This target is a PaaI family thioesterase from a Nevskia species, and the sequence shown may be one domain of it. These enzymes belong to the hotdog-fold thioesterases, in which a beta sheet wraps around a long central helix. The binder is a 65-residue minibinder.

Target sequence: MSEAKPFTLEELQQRFITQIPFNEFLGLRVVGASPGRLVAELPFSAGLVGDADTNAMAEGPITTAIDAVCGSVALTIWHHFRRTATLDLRLDFLRAPGAGLGVTIEADSISLNEHLSIVRGVAHDGDPARPIAIATASFATFPPRATGPDSTPGVAS

Starting binder: GDDEDLEREARFLKKIFEPKNAARYFDDDDLKKYEFDLKVVVSRVGGKRRIHITNTIIPKELLNQ

Computed backbone of the complex, before any changes:
């Protein structure tokens, strides 16, 4: 009970890196968190460009980043780690990112219970009123492990 | 062409959303307990890209009924 406090940005970031190796390749970074909301940045890299003529980040990396951020937003509510798995992700791309620009991903929890997390995601390159992409996603949620790295302290199996 | 680009993105997404990458905080023992059936559709609607990913997750013990 005394251990149920919000994760720091560093703690959230470490779990991104540890659990999803592709996030490390992308350079995805958590930059903001509050209950039901998670914000991350996907920095620009020439290796992530989809069309050399536009120098714009490809949709694949952005899709992957949206999934990762949306899938983790429940941690800002539960304050302990739980397994999740993507069930459904609908993503509409509205425009390309600006040339040479990184992308910010903002996830907001719509609904969360013991079995399901429903999340809204937005990608933009500096102006959230001009989104690159919008998403609605759902994730299966699973009970905490009785033992191991994500165990709730003090709970016996 | 555009069709080749859509197919390339779908293949990339299928690799990324394989169970190891779509199932957060699962270890190998966890992954063995479930079947994952992933579908990825990349399409163009009104000139803009739409991506729809679905993943059916079934406990393997239910498949042995």
């Amino acid at each position: 009970m005394s251990e149920a406090k919000p994760f720091t940005l560093e703690e959230l970031q470490q779990r991104f890196i540890t659990q999803i190796p592709f996030n490390e390749f992308l350079g995805l970074r958590v930059v903001g968190a509050s209950p039901g909301r998670l914000v991350a940045e996907l920095p620009f890299s020439a290796g992530l460009v989809g069309d050399a003529d536009t120098n714009a980040m490809a949709e694949g990396p952005i899709t992957t980043a949206i999934d990762a951020v949306c899938g983790s937003v429940a941690l800002t509510i539960w304050h302990h780690f739980r397994r999740t798995a993507t069930l459904d992700l609908r993503l509409d791309f509205l425009r390309a990112p600006g040339a040479g620009l990184g992308v910010t991903i903002e996830a907001d929890s719509i609904s969360l219970n013991e079995h399901l997390s429903i999340v809204r995601g937005v990608a933009h390159d500096g102006d959230p009123a001009r989104p690159i992409a919008i998403a609605t996603a759902s994730f299966a949620t699973f009970p905490p492990r009785a033992t191991g790295p994500d165990s709730t302290p003090g709970v016996a199996s | 062409g555009d069709d080749e680009d859509l197919e390339r993105e779908a293949r990339f997404l299928k690799k990324i959303f394989e169970p190891k990458n779509a199932a957060r905080y699962f270890d190998d023992d966890d992954l063995k307990k479930y079947e994952f059936d992933l579908k990825v559709v990349v399409s163009r609607v009104g000139g803009k890209r739409r991506i729809h990913i679905t993943n059916t997750i079934i406990p393997k013990e239910l498949l042995n009924q």

The site combines three kinds of surface. A target helix offers Glu59, Gly60, Pro61, Thr63, Thr64 and Asp67. Next to it runs a target strand, Thr84 to Phe93, with alternating greasy and charged residues. Around the edge sit loop residues, including the target's Arg83, Phe142 and Arg145. The binder lays its first helix near the target helix and pairs its second strand, roughly Lys48 to Ile57, with the target strand. The structures and the outcomes below are all computed, not measured: no experiment was run, and every effect on binding is a model's prediction. Each mutant is compared with the incumbent, the best design up to that point.

The first mutant carries Phe26 to Arg, in a binder loop, and Ile51 to Trp, in the middle of the pairing strand. The modelled interface deteriorates, so the incumbent stays. Phe26 packs against the target's Arg83 and Phe142, while Arg26 finds no lasting partner. Trp51 keeps its backbone pairing with the target's Leu91 and gains a hydrogen bond to target Glu59, but gives up side-chain contact with target Thr63 and Leu91. One likely factor is that Arg26 puts a positive charge near the target's own Arg83. The two edits can't be separated.

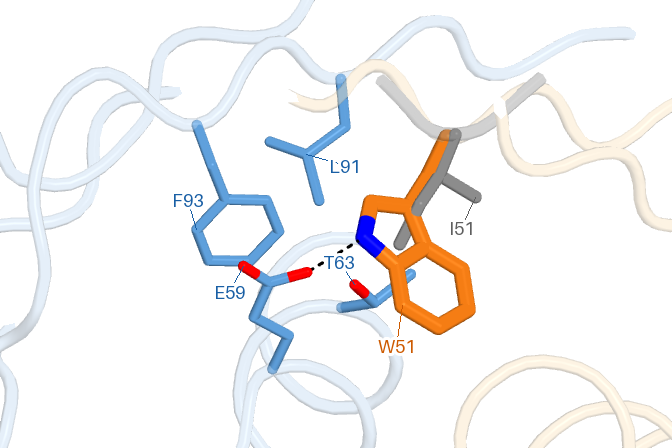
Close-up of Ile51 to Trp, old side chain gray and new one orange, with the target's Glu59, Thr63, Leu91 and Phe93 in blue. The close-ups each come from a single predicted structure, whose polar contacts are dashed; only those that persist from model to model count as bonds in the text.

Next come Leu13 to Trp, on the binder's first helix, and Asp30 to Ala, on its second. Together they are predicted to be damaging, and the incumbent is kept. Leu13 rests on the target's Thr63; Trp13 touches that residue plus target Glu59 and Gly60. Asp30 forms salt bridges with target Arg83 and Arg145, and Ala30 keeps only a packing contact with Arg83. Trp is much bulkier than Leu and may fit poorly against the helix despite its extra contacts, but the lost acid could matter too.

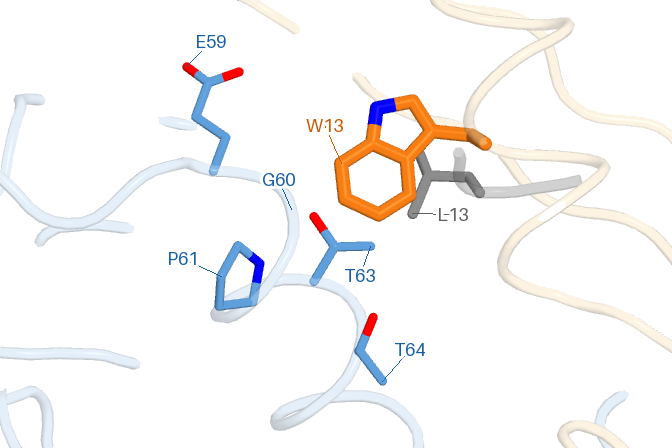
Close-up of Leu13 to Trp, with the target's Glu59, Gly60, Pro61, Thr63 and Thr64.

Ile16 to Ala, on the first helix, is paired with Ile53 to Trp, on the pairing strand. The result is a predicted loss, and neither edit is carried forward. Ala16 still touches the target's Phe22 and Thr64, as Ile16 does. Trp53 likewise keeps both the backbone pairing and the packing with target Leu89. Nearby, the binder's Ile51 loses its contact with target Leu91. The contacts at the edited positions don't explain the result.

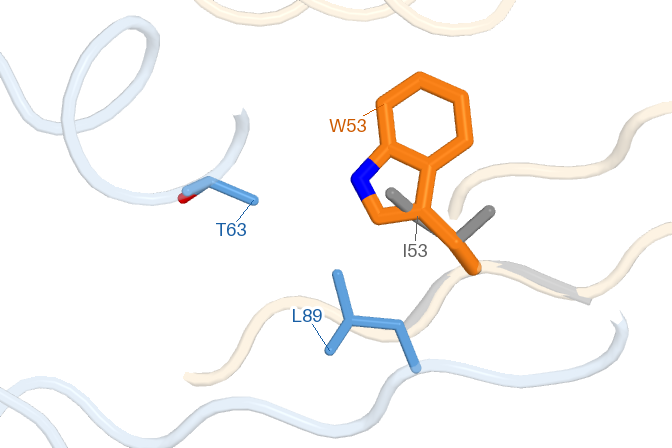
Close-up of Ile53 to Trp, with the target's Thr63 and Leu89.

Glu9 to Gln, near the start of the first helix, is a single edit. It is predicted to be tolerated, with no real change, so the incumbent stands. Glu9 only grazes the target's Glu59 and Gly60, and Gln9 only grazes Glu59. Removing a negative charge that faces another one might be expected to help, yet with so little contact on either side it apparently counts for little.

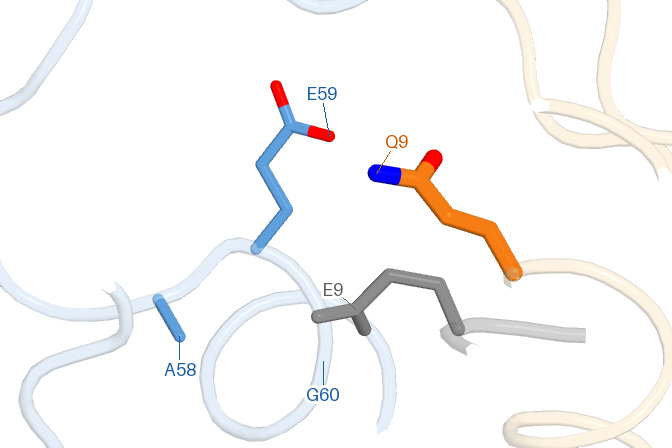
Close-up of Glu9 to Gln, with the target's Ala58, Glu59 and Gly60.

This mutant combines Leu13 to Phe, on the first helix, with Arg50 to Tyr, on the pairing strand. The modelled interaction gets weaker, and the incumbent remains. Phe13 keeps the contact with target Thr63 and adds one with Gly60. Arg50 has a salt bridge to the target's Asp92; Tyr50 loses it and leans on target Arg90 instead. The probable cost is the missing positive charge opposite Asp92, though Phe13 may contribute.

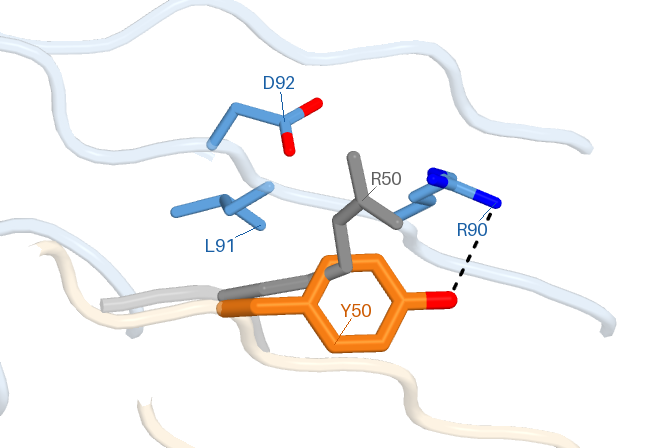
Close-up of Arg50 to Tyr, with the target's Arg90, Leu91 and Asp92.

Phe12 to Leu, on the first helix, arrives with Asp30 to Tyr, on the second. The model sees no meaningful change, and the incumbent holds. Phe12 packs on the target's Gly60, a contact Leu12 doesn't keep up. Tyr30 still packs on target Arg83 but loses Asp30's salt bridges to Arg83 and Arg145. Meanwhile the binder's Asp27 gains a salt bridge with Arg83, which may partly make up for the lost charge.

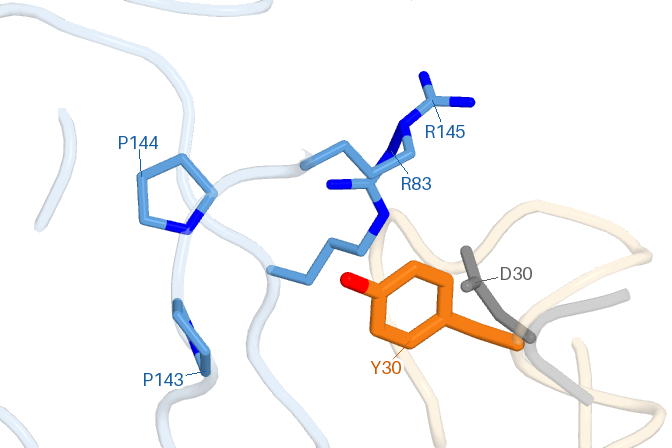
Close-up of Asp30 to Tyr, with the target's Arg83, Pro143, Pro144 and Arg145.

Arg50 to Lys and Thr54 to Trp both fall on the pairing strand. The pair is predicted to be tolerated, neither gain nor loss, and isn't adopted. Lys50 keeps the salt bridge with the target's Asp92, though not Arg50's packing on it. Thr54 makes only marginal contact with target Leu87 and Asp88, whereas Trp54 packs on Asp88. Conserving the positive charge at position 50 is a reasonable explanation for the quiet result.

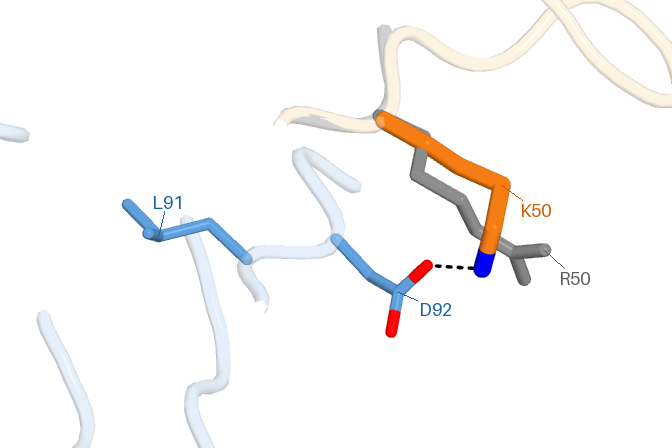
Close-up of Arg50 to Lys, with the target's Leu91 and Asp92.

Ile53 to Thr, on the pairing strand, is tried alone. It is predicted to be damaging, so Ile53 stays in the incumbent. The backbone hydrogen bond with the target's Leu89 survives, but the side chain no longer packs on that leucine. Thr is smaller and more polar than Ile, so it probably gives a greasy neighbor less to hold. Because this is the only edit, the predicted loss belongs to it.

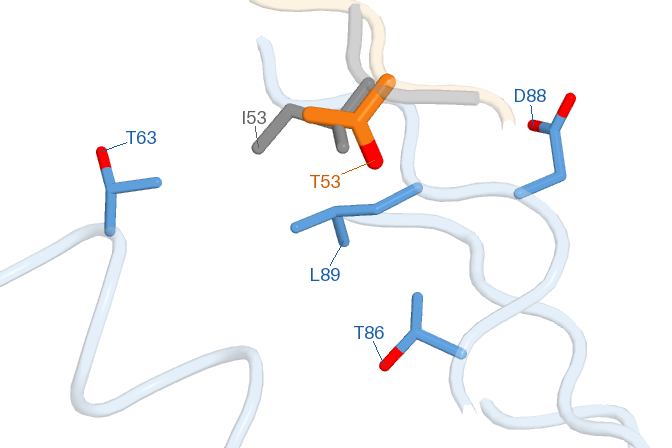
Close-up of Ile53 to Thr, with the target's Thr63, Thr86, Asp88 and Leu89.

Ile57 to Met, at the far end of the same strand, is another lone edit. The modelled interface deteriorates, and the incumbent is unchanged. Ile57 packs on the target's Leu87; Met57 leaves it for target Phe142. The binder's Arg24 also loses hydrogen bonds to target Asp67 and Thr84. Met is hydrophobic too, so greasiness alone isn't enough; its longer, more flexible side chain may simply settle in a less useful place.

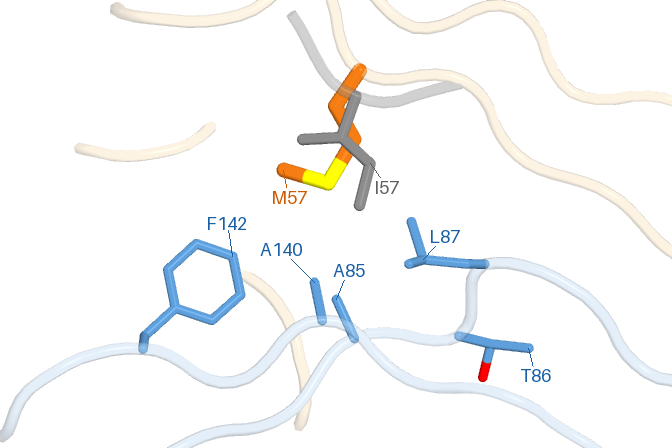
Close-up of Ile57 to Met, with the target's Ala85, Thr86, Leu87, Ala140 and Phe142.

Tyr25 to Asp, in a binder loop, is combined with His52 to Leu, on the pairing strand. The modelled interaction comes out about as strong as before, so the incumbent stays. Tyr25 packs on the target's Gln19, Leu75, Phe81 and Arg83. Asp25 keeps only the Arg83 packing but forms salt bridges with target Arg15 and Arg145. Leu52 still packs on target Arg90 and loses His52's hydrogen bonds to Asp88 and Arg90. New charge pairing at position 25 may offset the contacts given up.

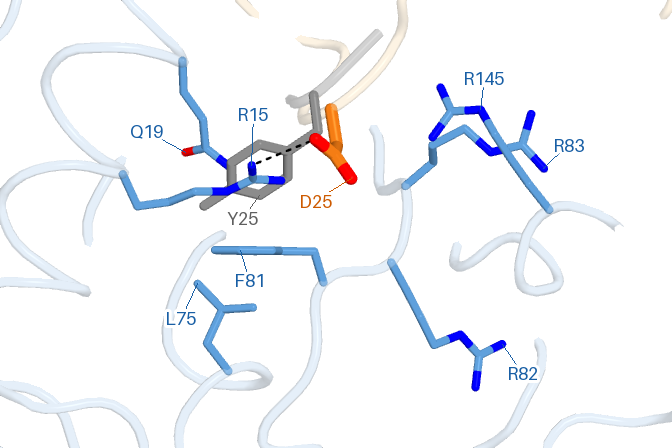
Close-up of Tyr25 to Asp, with the target's Arg15, Gln19, Leu75, Phe81, Arg82, Arg83 and Arg145.

Glu9 to Leu, on the first helix, comes with Ala22 to Ser, in the loop after it. The modelled interface improves, and this mutant becomes the incumbent. Where Glu9 only skims the target, Leu9 packs on target Glu59. Ser22 loses the backbone hydrogen bond that Ala22 makes with target Thr86 and sits lightly near Ile20 and Thr84. Since Gln9 was neutral, removing the charge doesn't seem sufficient; the added hydrophobic contact is the likelier help, but Ser22 can't be ruled out as a contributor.

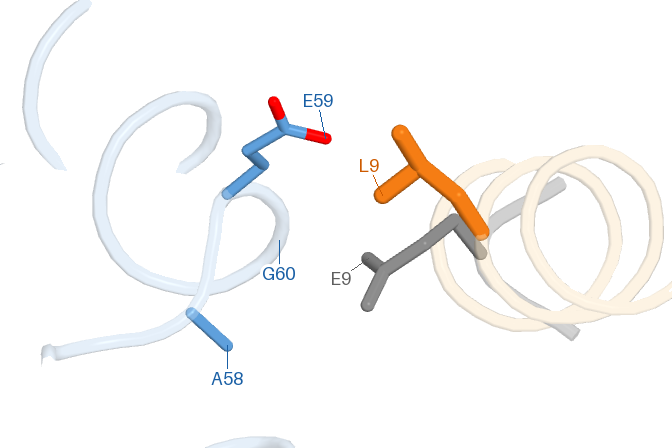
Close-up of Glu9 to Leu, with the target's Ala58, Glu59 and Gly60.

On this new background, Ile53 to Leu and Thr54 to Phe change neighbors on the pairing strand. The pair brings a predicted loss and is dropped. Leu53 keeps Ile53's backbone pairing and packing with the target's Leu89, and Phe54 stays as marginal beside target Leu87 and Asp88 as Thr54 was. The contacts at these positions offer no clear reason, and the two edits can't be told apart.

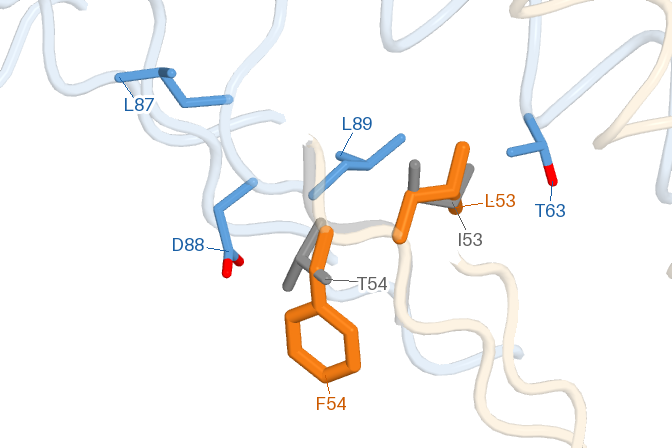
Close-up of Ile53 to Leu and Thr54 to Phe, with the target's Thr63, Leu87, Asp88 and Leu89.

Asn21 to Gly changes the loop following the first helix. It is predicted to be tolerated, leaving things level, and the incumbent keeps Asn21. Asn21 lies only loosely near the target's Ile20, and Gly21 is just as loosely placed by target Asp67. A side chain with so little to do at the interface is probably cheap to remove.

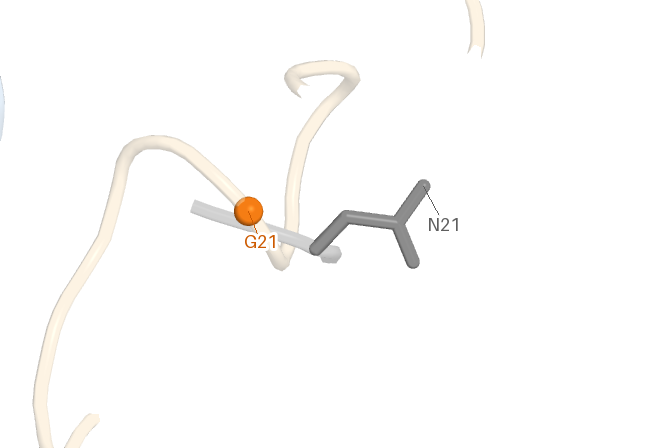
Close-up of Asn21 to Gly, where no target residue is close enough to be drawn.

Arg50 to Lys returns, this time by itself. The modelled interaction is essentially unchanged, so the incumbent keeps Arg50. Both side chains form a salt bridge with the target's Asp92. That suggests the positive charge matters more here than which basic residue carries it.

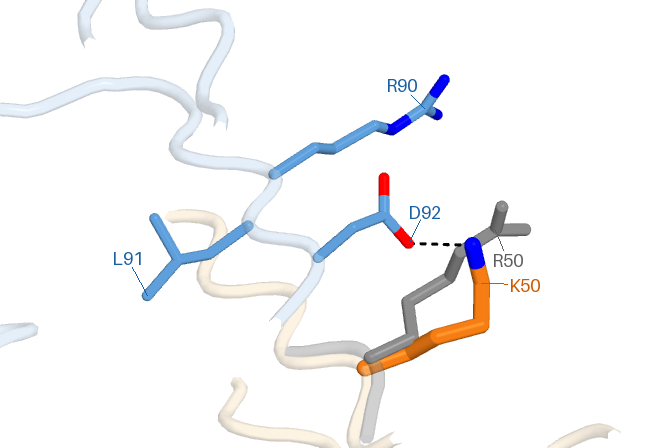
Close-up of Arg50 to Lys, with the target's Arg90, Leu91 and Asp92.

Tyr25 to Gly, in the loop, is joined by Asn55 to Gln, on the pairing strand. Together they are predicted to be advantageous, and the mutant becomes the incumbent. Gly25 gives up Tyr25's packing on the target's Gln19, Phe81 and Arg83 but retains the backbone hydrogen bond to target Arg145. Gln55 keeps the backbone pairing with target Leu87, and its side chain adds a hydrogen bond to the backbone of target Thr86. Gln's extra length may help it reach, though the model doesn't show which edit brings the gain.

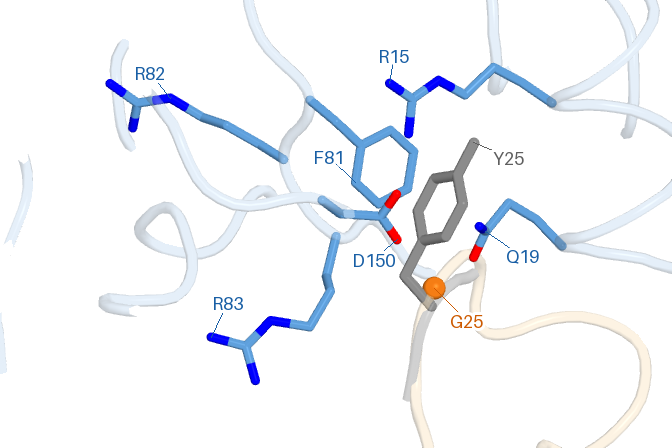
Close-up of Tyr25 to Gly, with the target's Arg15, Gln19, Phe81, Arg82, Arg83 and Asp150.

Now His52 to Val and Gln55 to Phe alter the pairing strand together. The modelled interface deteriorates badly, a large predicted loss, and the incumbent stays. Val52 keeps the packing on the target's Arg90 but not the hydrogen bond to Asp88. Phe55 packs on target Thr86 and Leu87 and keeps its backbone pairing, yet its side chain can't replace Gln55's hydrogen bond to the Thr86 backbone. Swapping a polar side chain for a bulky aromatic one is a plausible part of the damage, but the shares are unknown.

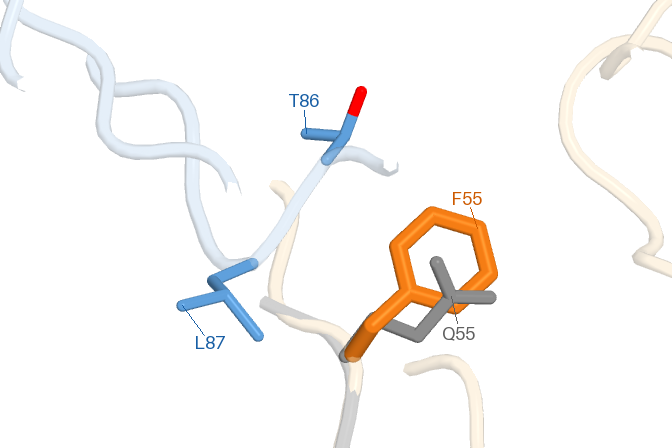
Close-up of Gln55 to Phe, with the target's Thr86 and Leu87.

Phe12 to Asn and Phe17 to Trp both sit on the first helix. This mutant is predicted to bind less well, so both phenylalanines remain. Phe12 packs on the target's Gly60 and Pro61, while Asn12 has no steady contact. Trp17 holds on to the same target residues as Phe17, Asp67 and Leu89. Asn's polarity may suit position 12 poorly, which fits with hydrophobic Leu12 having passed without a penalty, but Trp17 could share the blame.

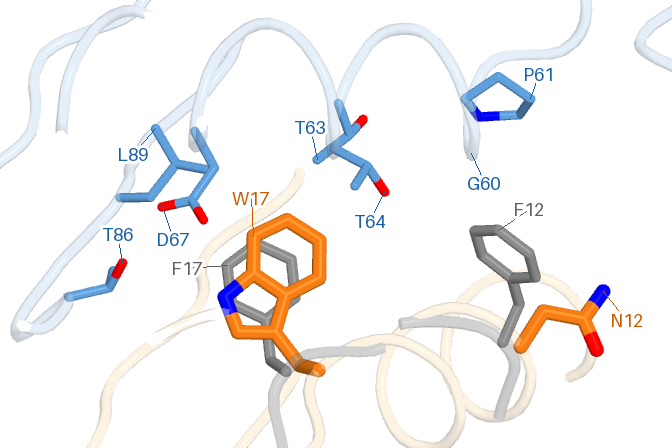
Close-up of Phe17 to Trp and Phe12 to Asn, with the target's Gly60, Pro61, Thr63, Thr64, Asp67, Thr86 and Leu89.

Lys48 to Val and His52 to Tyr again touch the pairing strand. The modelled interaction gets weaker, and the incumbent is retained. Lys48 packs on the target's Leu94 and hydrogen-bonds to its backbone; Val48 does neither and packs on target Asp92. Tyr52 keeps His52's packing on target Arg90 but loses the hydrogen bond to Asp88. Uncharged Val is probably a poor companion for an aspartate, though Tyr52 may also cost something.

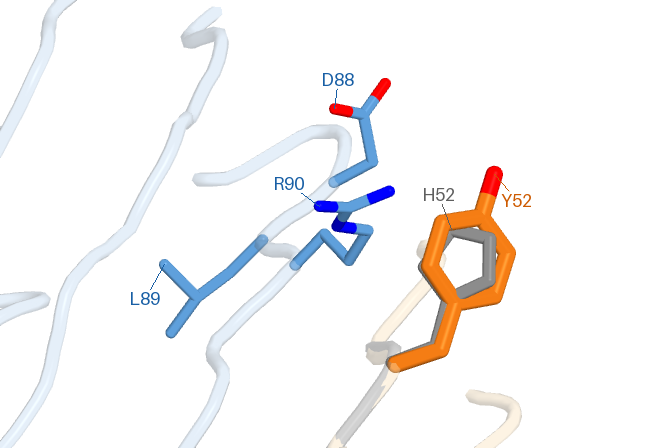
Close-up of His52 to Tyr, with the target's Asp88, Leu89 and Arg90.

Arg49 to Ile, early in the pairing strand, is a single edit. It gives a predicted gain and is carried forward. Arg49 has a salt bridge with the target's Glu59 and a backbone pairing with target Phe93. Ile49 loses the salt bridge, keeps the pairing, and packs on both Glu59 and Phe93. A hydrophobic side chain beside Phe93 seems to be worth more in the model than the charge pair. No other edit shares the credit.

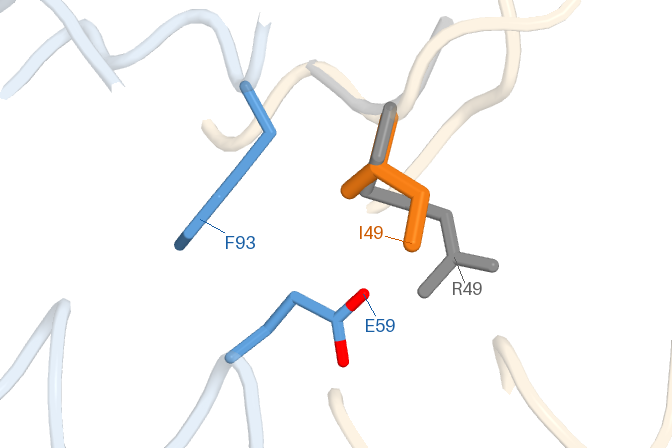
Close-up of Arg49 to Ile, with the target's Glu59 and Phe93.

That last mutant is the overall best. It carries Glu9 to Leu, Ala22 to Ser, Tyr25 to Gly, Asn55 to Gln and Arg49 to Ile, and is predicted to bind far better than the starting design.

Best design: GDDEDLERLARFLKKIFEPKNSARGFDDDDLKKYEFDLKVVVSRVGGKIRIHITQTIIPKELLNQ

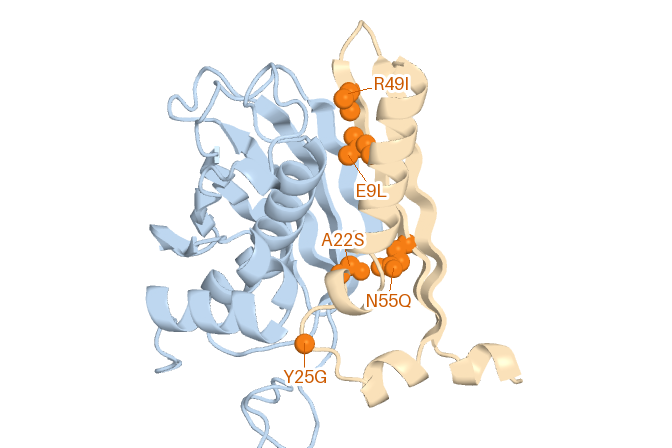
The whole final complex, target pale blue and binder pale orange, with the side chains that differ from the start as orange spheres.

So what do the predictions favor against this target? Mostly a well-kept pairing strand. Position 53 wants Ile: Thr alone is predicted to hurt, and Trp and Leu do no better in mixed company. Position 57 also prefers Ile, since Met alone costs binding in the model. At 49, Ile beats Arg outright, even at the price of a salt bridge. Position 50 wants a positive charge for the target's Asp92, and Arg or Lys will do. At 55, a polar Gln looks good and Phe looks risky, though both were tried alongside other edits. Lys48 is worth keeping for its contact with target Leu94, with the same caution. His52 is harder to read: Leu passed in a pair, while Val and Tyr appeared only in losing pairs.

On the first helix, a hydrophobic residue at 9 looks helpful near the target's Glu59, where Gln was merely neutral. Leu13 is the safe choice, as both larger aromatics came in losing pairs. Position 12 seems to accept Phe or Leu, and Asn is doubtful. Phe17 and Ile16 have no demonstrated improvement.

In the loops, Arg24 holds the target's Asp67 in the best design and was never edited. Position 25 doesn't need a large side chain, and Asn21 is expendable. Adding positive charge near the target's Arg83 and Arg145 is probably best avoided; Asp27 and Asp30 suit that corner, although Tyr30 was tolerated in a pair. Above all, don't judge an edit by its contacts alone: several mutants kept or gained contacts and still had a predicted loss.